# A minibinder for the nucleoid-associated protein DRP44_00680

The target was the nucleoid-associated protein DRP44_00680 from a candidate division TA06 bacterium.

Target sequence: MFDDIFKKAKEFKEKLDKMQQELENETFETIVGGGLIKIISNGKGDILSIDIDESLLSPDKKELLSGLIISGLQSSQEKVKHITEEKMKDLQINLPGFPFGYEHN

Starting binder: SLERAVFEALGFAAAVFQGRPEAMPPLREAVREAIREIGRAAGEDPEEAARAASERMRDMTPDQLLDYLIDELEELRRRSS

Backbone model:
Amino acid sequence: MFDDIFKKAKEFKEKLDKMQQELENETFETIVGGGLIKIISNGKGDILSIDIDESLLSPDKKELLSGLIISGLQSSQEKVKHITEEKMKDLQINLPGFPFGYEHN
Amino acid sequence: SLERAVFEALGFAAAVFQGRPEAMPPLREAVREAIREIGRAAGEDPEEAARAASERMRDMTPDQLLDYLIDELEELRRRSS
Repeated sequence: MFDDIFKKAKEFKEKLDKMQQELENETFETIVGGGLIKIISNGKGDILSIDIDESLLSPDKKELLSGLIISGLQSSQEKVKHITEEKMKDLQINLPGFPFGYEHN
Repeated sequence: SLERAVFEALGFAAAVFQGRPEAMPPLREAVREAIREIGRAAGEDPEEAARAASERMRDMTPDQLLDYLIDELEELRRRSS
């Protein structure tokens, strides 16, 4: 009864915590502008570093710099989505027949 | 039912952790409903329990919401054993 509900919820949270720890330690690089911008991110979507080539550090490059950073952050976000989706498959398997998220009909 | 509300909260939390922040409002609603049911099971006023929970949850992250729910379930289990 309440014991079963509690145990299932606690088990799910423990698996979620472990997954979040794994995502935090899973780093990746996103490169845009032919190498002029390199962004290091982790699986949780944290931005850990941005390396900007010196050729972009002048006033006449302001708009190019901004555009490349935006492009790099967008690309990094798509990679985070992909990584997160793969990790969450195992977690969702442990709740068979139960709706999750807004995609349940 | 308590079971349904709890499992809905788990499912919406999974969606938030998949990078779907639009699942945050239904996550809060599912947790609020679960707290209402816990209050009912504990012999408390369920609507007051839900109202207090809504205020407490205002600034919680998804992780904190799940910890809160699990702590409340643990307390209910302890009282019922």

All structures and binding outcomes here were predicted by computation, and none was measured experimentally.

## Along the binder's first helix

The first variant combined Leu2Pro, Gln18Glu and Ala23Ser. Leu2 had packed on the target's Phe2 and Ile5, Gln18 had touched its Thr84 and Met88 and hydrogen-bonded to its Gln92, and Ala23 had no steady partner. By the score, the variant was level with the start, which was kept. Pro2 retained only target Phe2 and Glu18 only Met88, so the lost contacts seemed dispensable.

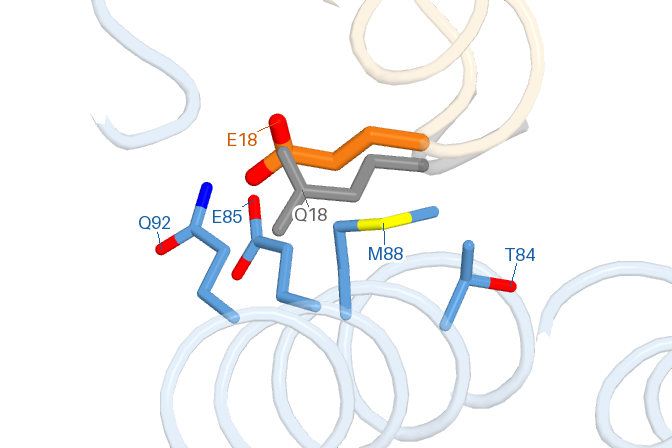
Gln18Glu near target Thr84, Glu85, Met88 and Gln92, with the old side chain gray, the new one orange and target residues blue. Dashes in these pictures mark polar contacts in a single prediction; the description keeps to bonds found in a majority of the models.

Next came Phe7Leu, Glu8Leu and Leu66Lys. Phe7 had rested on the target's Lys8 and Phe98, and Leu66 on its Lys13, while Glu8 made no lasting contact. This variant was far inferior and was dropped. It could not be placed reliably on the target, so repulsion between Lys66 and target Lys13 was only a possible cause.

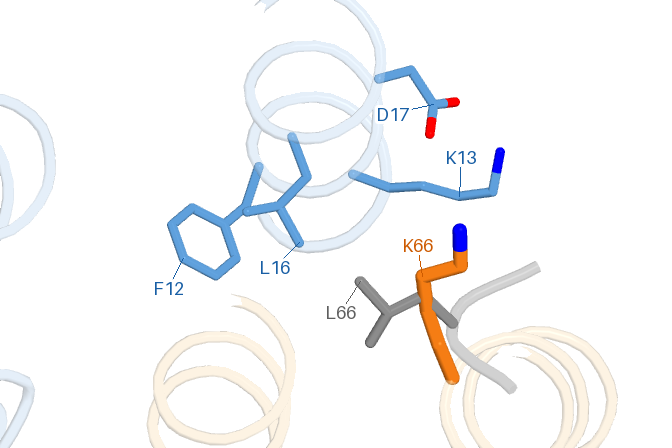
Leu66Lys beside target Phe12, Lys13, Leu16 and Asp17.

Glu3Leu removed an acid lying against target Ile5 and near target Asp4, while Gln18Arg replaced the partner of target Thr84, Met88 and Gln92. The score was essentially unchanged, and the starting design stayed. Leu3 reached the target's Ile5 and Phe98, and Arg18 kept only Met88. Removing the like-charge pair brought no net gain in this combination.

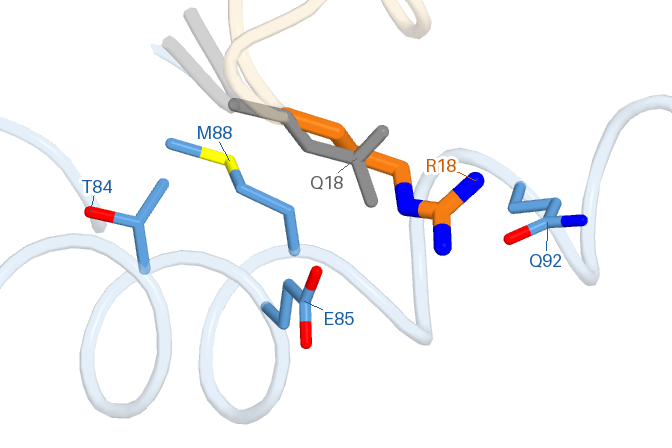
Gln18Arg with target Thr84, Glu85, Met88 and Gln92.

Phe7Asp and Gly11Asn replaced the ring on target Lys8 and Phe98 and a glycine that grazed target Phe100 and Gly101. The pair was superior by the score and became the best design so far. Asp7 formed a salt bridge with target Lys8, as did the binder's Glu3, and touched target Leu95. Asn11 hydrogen-bonded to the backbone of target Ile93 and packed on Ile93 and Phe98. Either the charge pairing or the hold on this loop could have helped.

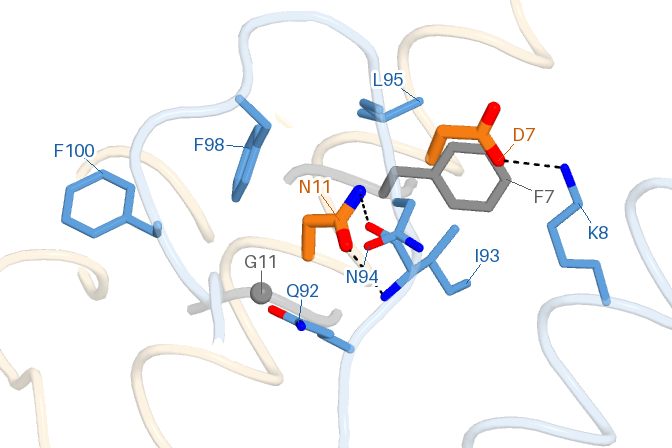
Gly11Asn and Phe7Asp among target Lys8, Ile93, Leu95 and Phe98.

## The fourth helix and the far end of the first

Asn11Asp altered that loop contact, together with Leu73Lys and Leu76Phe in the binder's fourth helix. Leu73 had covered the target's Ile5 and Phe6, and Leu76 its Phe2. The result was far inferior and was discarded. The binder shifted, and Asp11 lost the backbone bond, only brushing target Pro99. Lys73 paired with target Asp3 but left Ile5, while Phe76 stayed on Phe2. Putting charges against greasy surfaces was a likely cost.

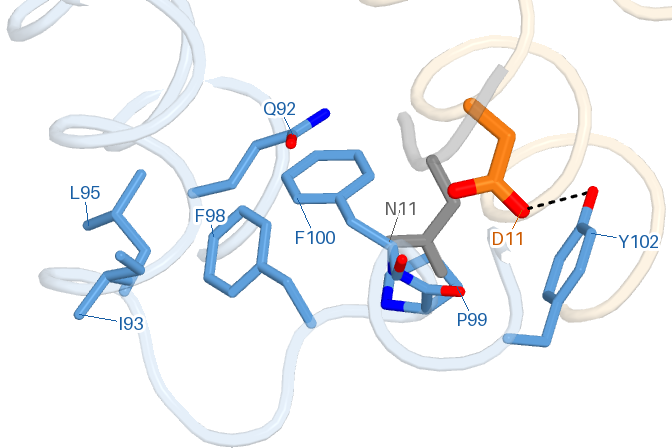
Asn11Asp near target Ile93, Phe98 and Pro99.

In the variant with Phe17Val, Gln18Leu and Ser80Ala, the outgoing residues had touched target Leu16, Met88 and Phe2, respectively, with Gln18 also bonding to the Met88 backbone. It proved superior by the score, and all three replacements were carried forward. Val17 met the target's Leu16 and Gln20, Leu18 nestled against its Met19, Lys87 and Met88, and Ala80 remained on its Phe2. Leucine plausibly suited the methionine-rich patch, though its share of the gain was not isolated.

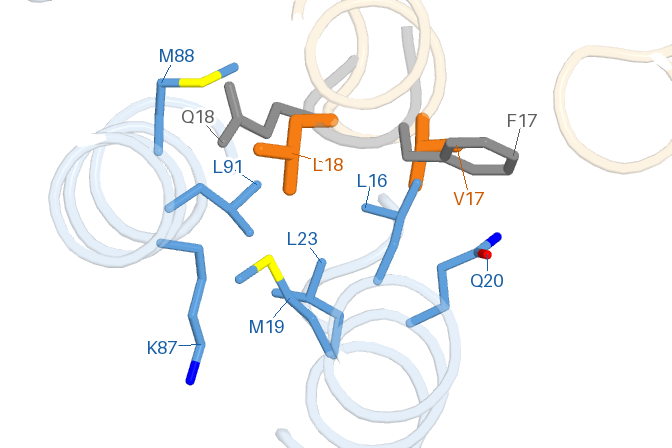
Gln18Leu and Phe17Val near target Leu16, Met19, Gln20, Lys87 and Met88, with the old binder laid onto the new pose.

Leu18Asp changed that same leucine, alongside Leu2Phe and Ala14Val. Leu2 had lain on the target's Phe2 and Ile5, and Ala14 on its Phe12 and Leu16. The score put this variant far below the best design so far, which stood. In a shifted pose, the new phenylalanine kept both partners, but Val14 held only target Phe12 and Asp18 only Met88. A carboxylate among methionines, or crowding by the branched valine, may have been responsible.

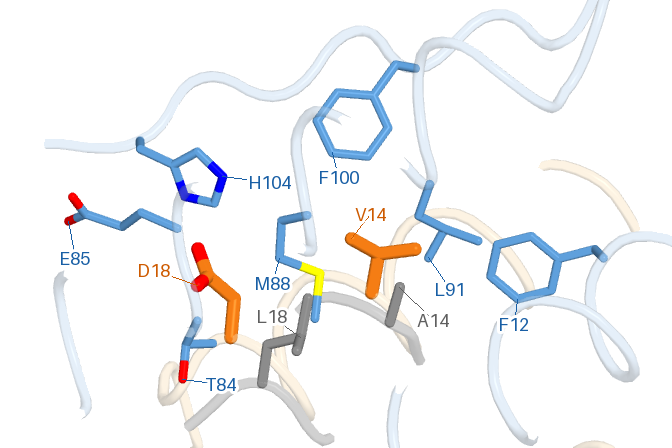
Leu18Asp and Ala14Val near target Phe12, Thr84, Met88 and Phe100.

## Binder loop position 23 and the target's Lys13

Ala23Leu, made alone, changed a binder loop residue with no steady target contact. It was superior by the score and was adopted. Leu23 found no steady partner either. Elsewhere, binder Arg4 bonded to the backbone of target Pro96, and Asp7 packed on target Ile93 and Leu95, so any benefit appeared indirect.

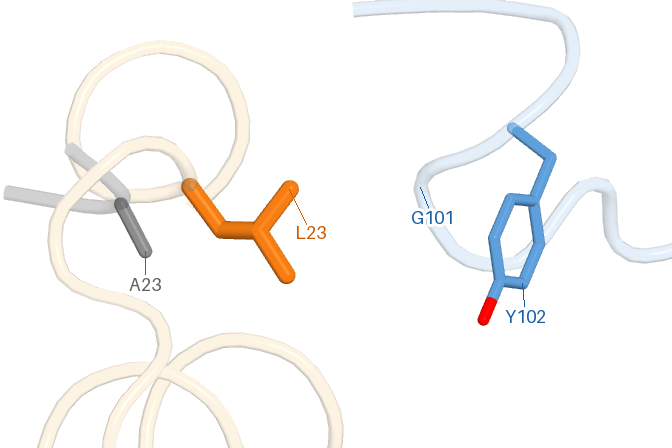
Ala23Leu with target Gly101 and Tyr102.

Ile70Leu swapped the side chain seated on the target's Phe6, Ala9 and Lys13 for its isomer. The variant came out inferior, so isoleucine stayed. Leu70 kept all three partners and added target Lys10. The contacts did not explain the loss, although isoleucine's shape may have fitted better.

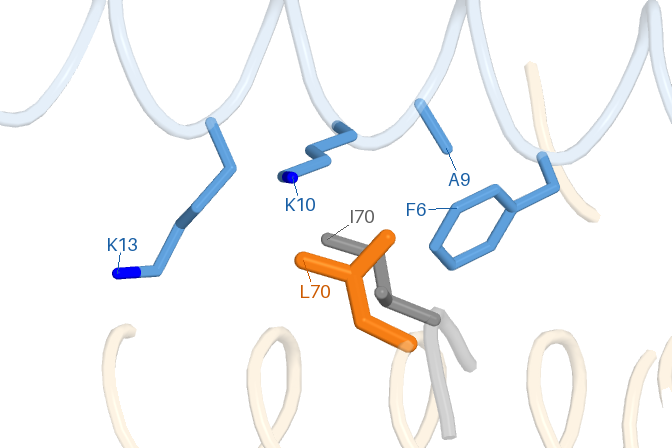
Ile70Leu against target Phe6, Ala9, Lys10 and Lys13.

## Facing the target's aromatic loop

Arg4Asp, Glu8Met and Ala13Ser came together. Arg4 had bonded to the backbone of target Pro96, Glu8 had by now settled on target Phe98, and Ala13 had skimmed target Leu16. By the score the set was inferior, and it was not kept. Neither Asp4 nor Met8 held the target, Ser13 remained marginal, and Asp7 lost target Ile93 and Leu95. A looser grip on the loop was the likely reason.

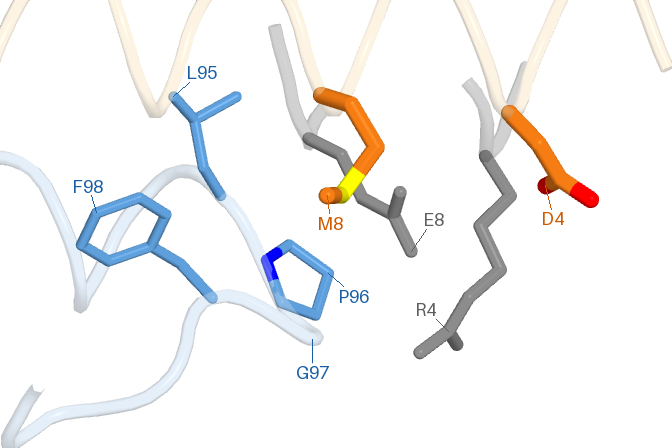
Arg4Asp and Glu8Met beside target Leu95, Pro96, Gly97 and Phe98.

Another variant carried Asn11Gly, Ala15Leu and Leu23His. Asn11 had contacted the target's Gln92 and Ile93, including the backbone bond, Ala15 had touched its Phe100, and Leu23 was free of steady contacts. This one was superior and took over as the best design so far. Leu15 bridged target Met88, Phe98 and Phe100, while Gly11 only grazed the loop and His23 stayed unengaged. The added hydrophobic packing probably outweighed the lost hydrogen bonds, though the replacements were not tested separately.

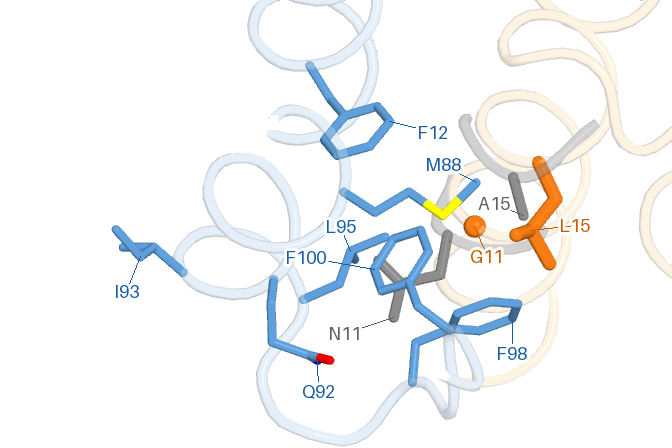
Asn11Gly and Ala15Leu among target Met88, Ile93, Leu95, Phe98 and Phe100.

Phe12Gly, Leu15Glu and Val17Arg replaced the binder's ring on target Phe98, its leucine in the Met88, Phe98 and Phe100 cluster, and its valine on target Leu16 and Gln20. Far inferior by the score, the variant was set aside. No trustworthy binding arrangement emerged. It had presumably given up too much nonpolar surface, and glycine may also have weakened the helix.

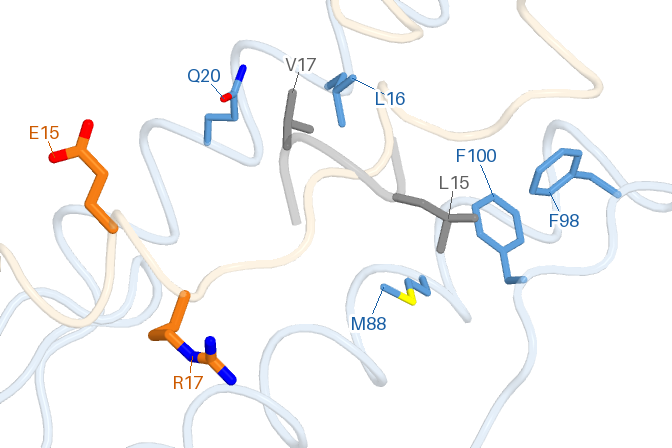
Val17Arg and Leu15Glu near target Leu16, Gln20, Met88, Phe98 and Phe100, with the variant laid onto the earlier design's pose.

Phe12Thr and Leu15Tyr changed the same two partners of target Phe98, while Leu73Lys again replaced the leucine on target Ile5 and Phe6. The outcome was far inferior, leaving the best design so far in place. Tyr15 kept leucine's partners and bonded to the backbone of target Gly101, but Thr12 scarcely reached Phe98. Lys73 again paired with target Asp3 and left Ile5, and binder Ile70 and Glu74 lost target Phe6. Both Lys73 variants had fared badly, suggesting that its salt bridge was poor compensation for leucine's packing.

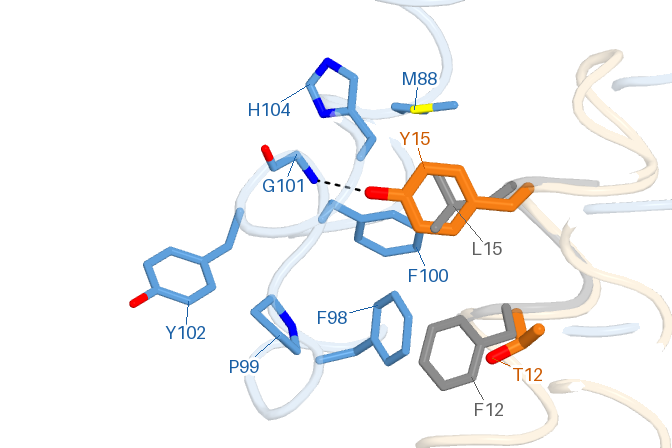
Leu15Tyr and Phe12Thr near target Met88, Phe98, Phe100 and Gly101.

## Around the target's N-terminal helix

Leu2Phe was then made alone, at the position touching target Phe2 and Ile5. It tied by the score, and leucine was retained. The ring kept both contacts, which suggested that Val14 or Asp18 had caused the earlier decline.

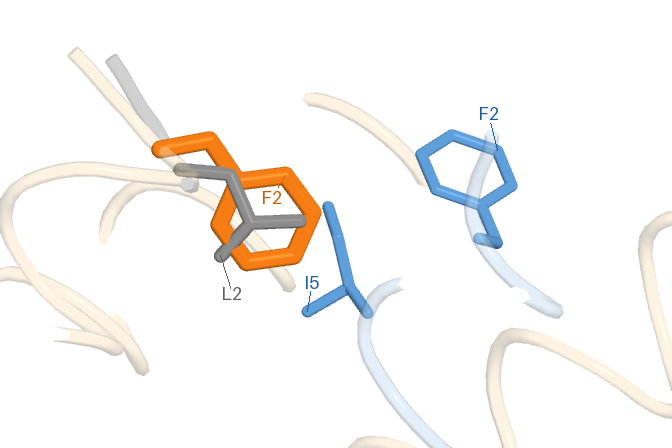
Leu2Phe against target Phe2 and Ile5.

Leu10Tyr and Leu18Arg replaced one leucine on the target's Ala9, Phe12 and Leu95 and another on its Thr84, Lys87 and Met88. The variant was far inferior and went no further. Tyr10 bonded to the backbone of target Ala9 and reached Lys13 but lost Leu95, and binder Ala14 came off target Phe12 and Leu16. Arg18 lost target Lys87. Tyrosine's bulk may have wedged the helices apart, while arginine, tolerated earlier in place of glutamine, may have been a poor substitute for leucine.

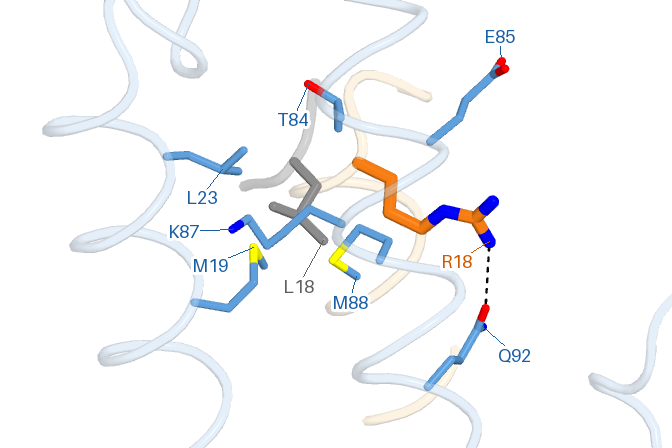
Leu18Arg near target Met19, Thr84, Lys87 and Met88.

Glu74Tyr put a ring where glutamate had leaned on target Phe6. The score barely moved, so glutamate stayed. Tyr74 touched the same residue, apparently gaining little from an aromatic pairing.

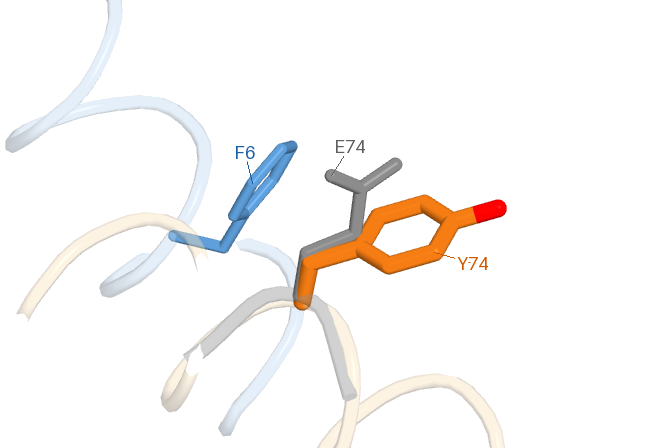
Glu74Tyr beside target Phe6.

## The interface as a whole

The best design overall was the one that introduced Leu15. It was far superior to the start by the score, with a confidently predicted interface. It carried Phe7Asp, Ala15Leu, Phe17Val, Gln18Leu, Ala23His and Ser80Ala, with position 11 back to glycine.

Final binder: SLERAVDEALGFAALVVLGRPEHMPPLREAVREAIREIGRAAGEDPEEAARAASERMRDMTPDQLLDYLIDELEELRRRAS

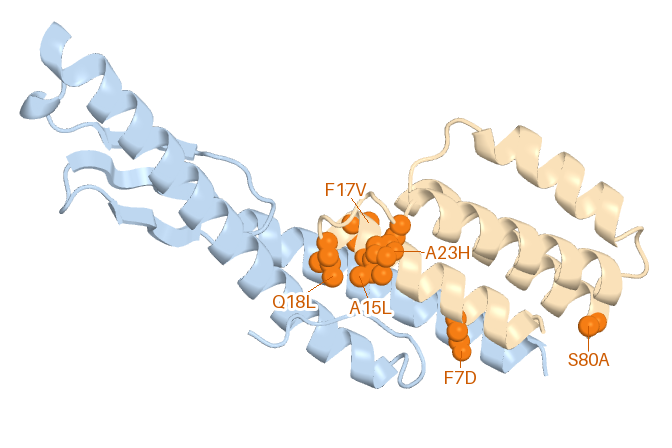
The final complex, with the target pale blue, the binder pale orange and side chains that differ from the start as orange spheres.

The predictions favored a largely hydrophobic binder face. On the first helix, that meant Leu10 and a small Ala14 against target Phe12, the Phe12 ring and Leu15 against the target's aromatic loop, Val17 on target Leu16, and Leu18 on target Met88. On the fourth helix, Ile70 and Leu73 covered target Phe6. Charge was best placed opposite a complementary partner, with binder Asp7, Asp67 and Arg77 meeting target Lys8, Lys13 and Asp3, respectively. Binder positions 2 and 74 tolerated aromatic rings without gain.

The changes to avoid, mostly inferred from combined replacements, were charges in place of binder Leu15, Val17, Leu18, Leu66 or Leu73, extra bulk at 10 or 14, and loss of the ring at 12. Even leucine for Ile70 was disfavored.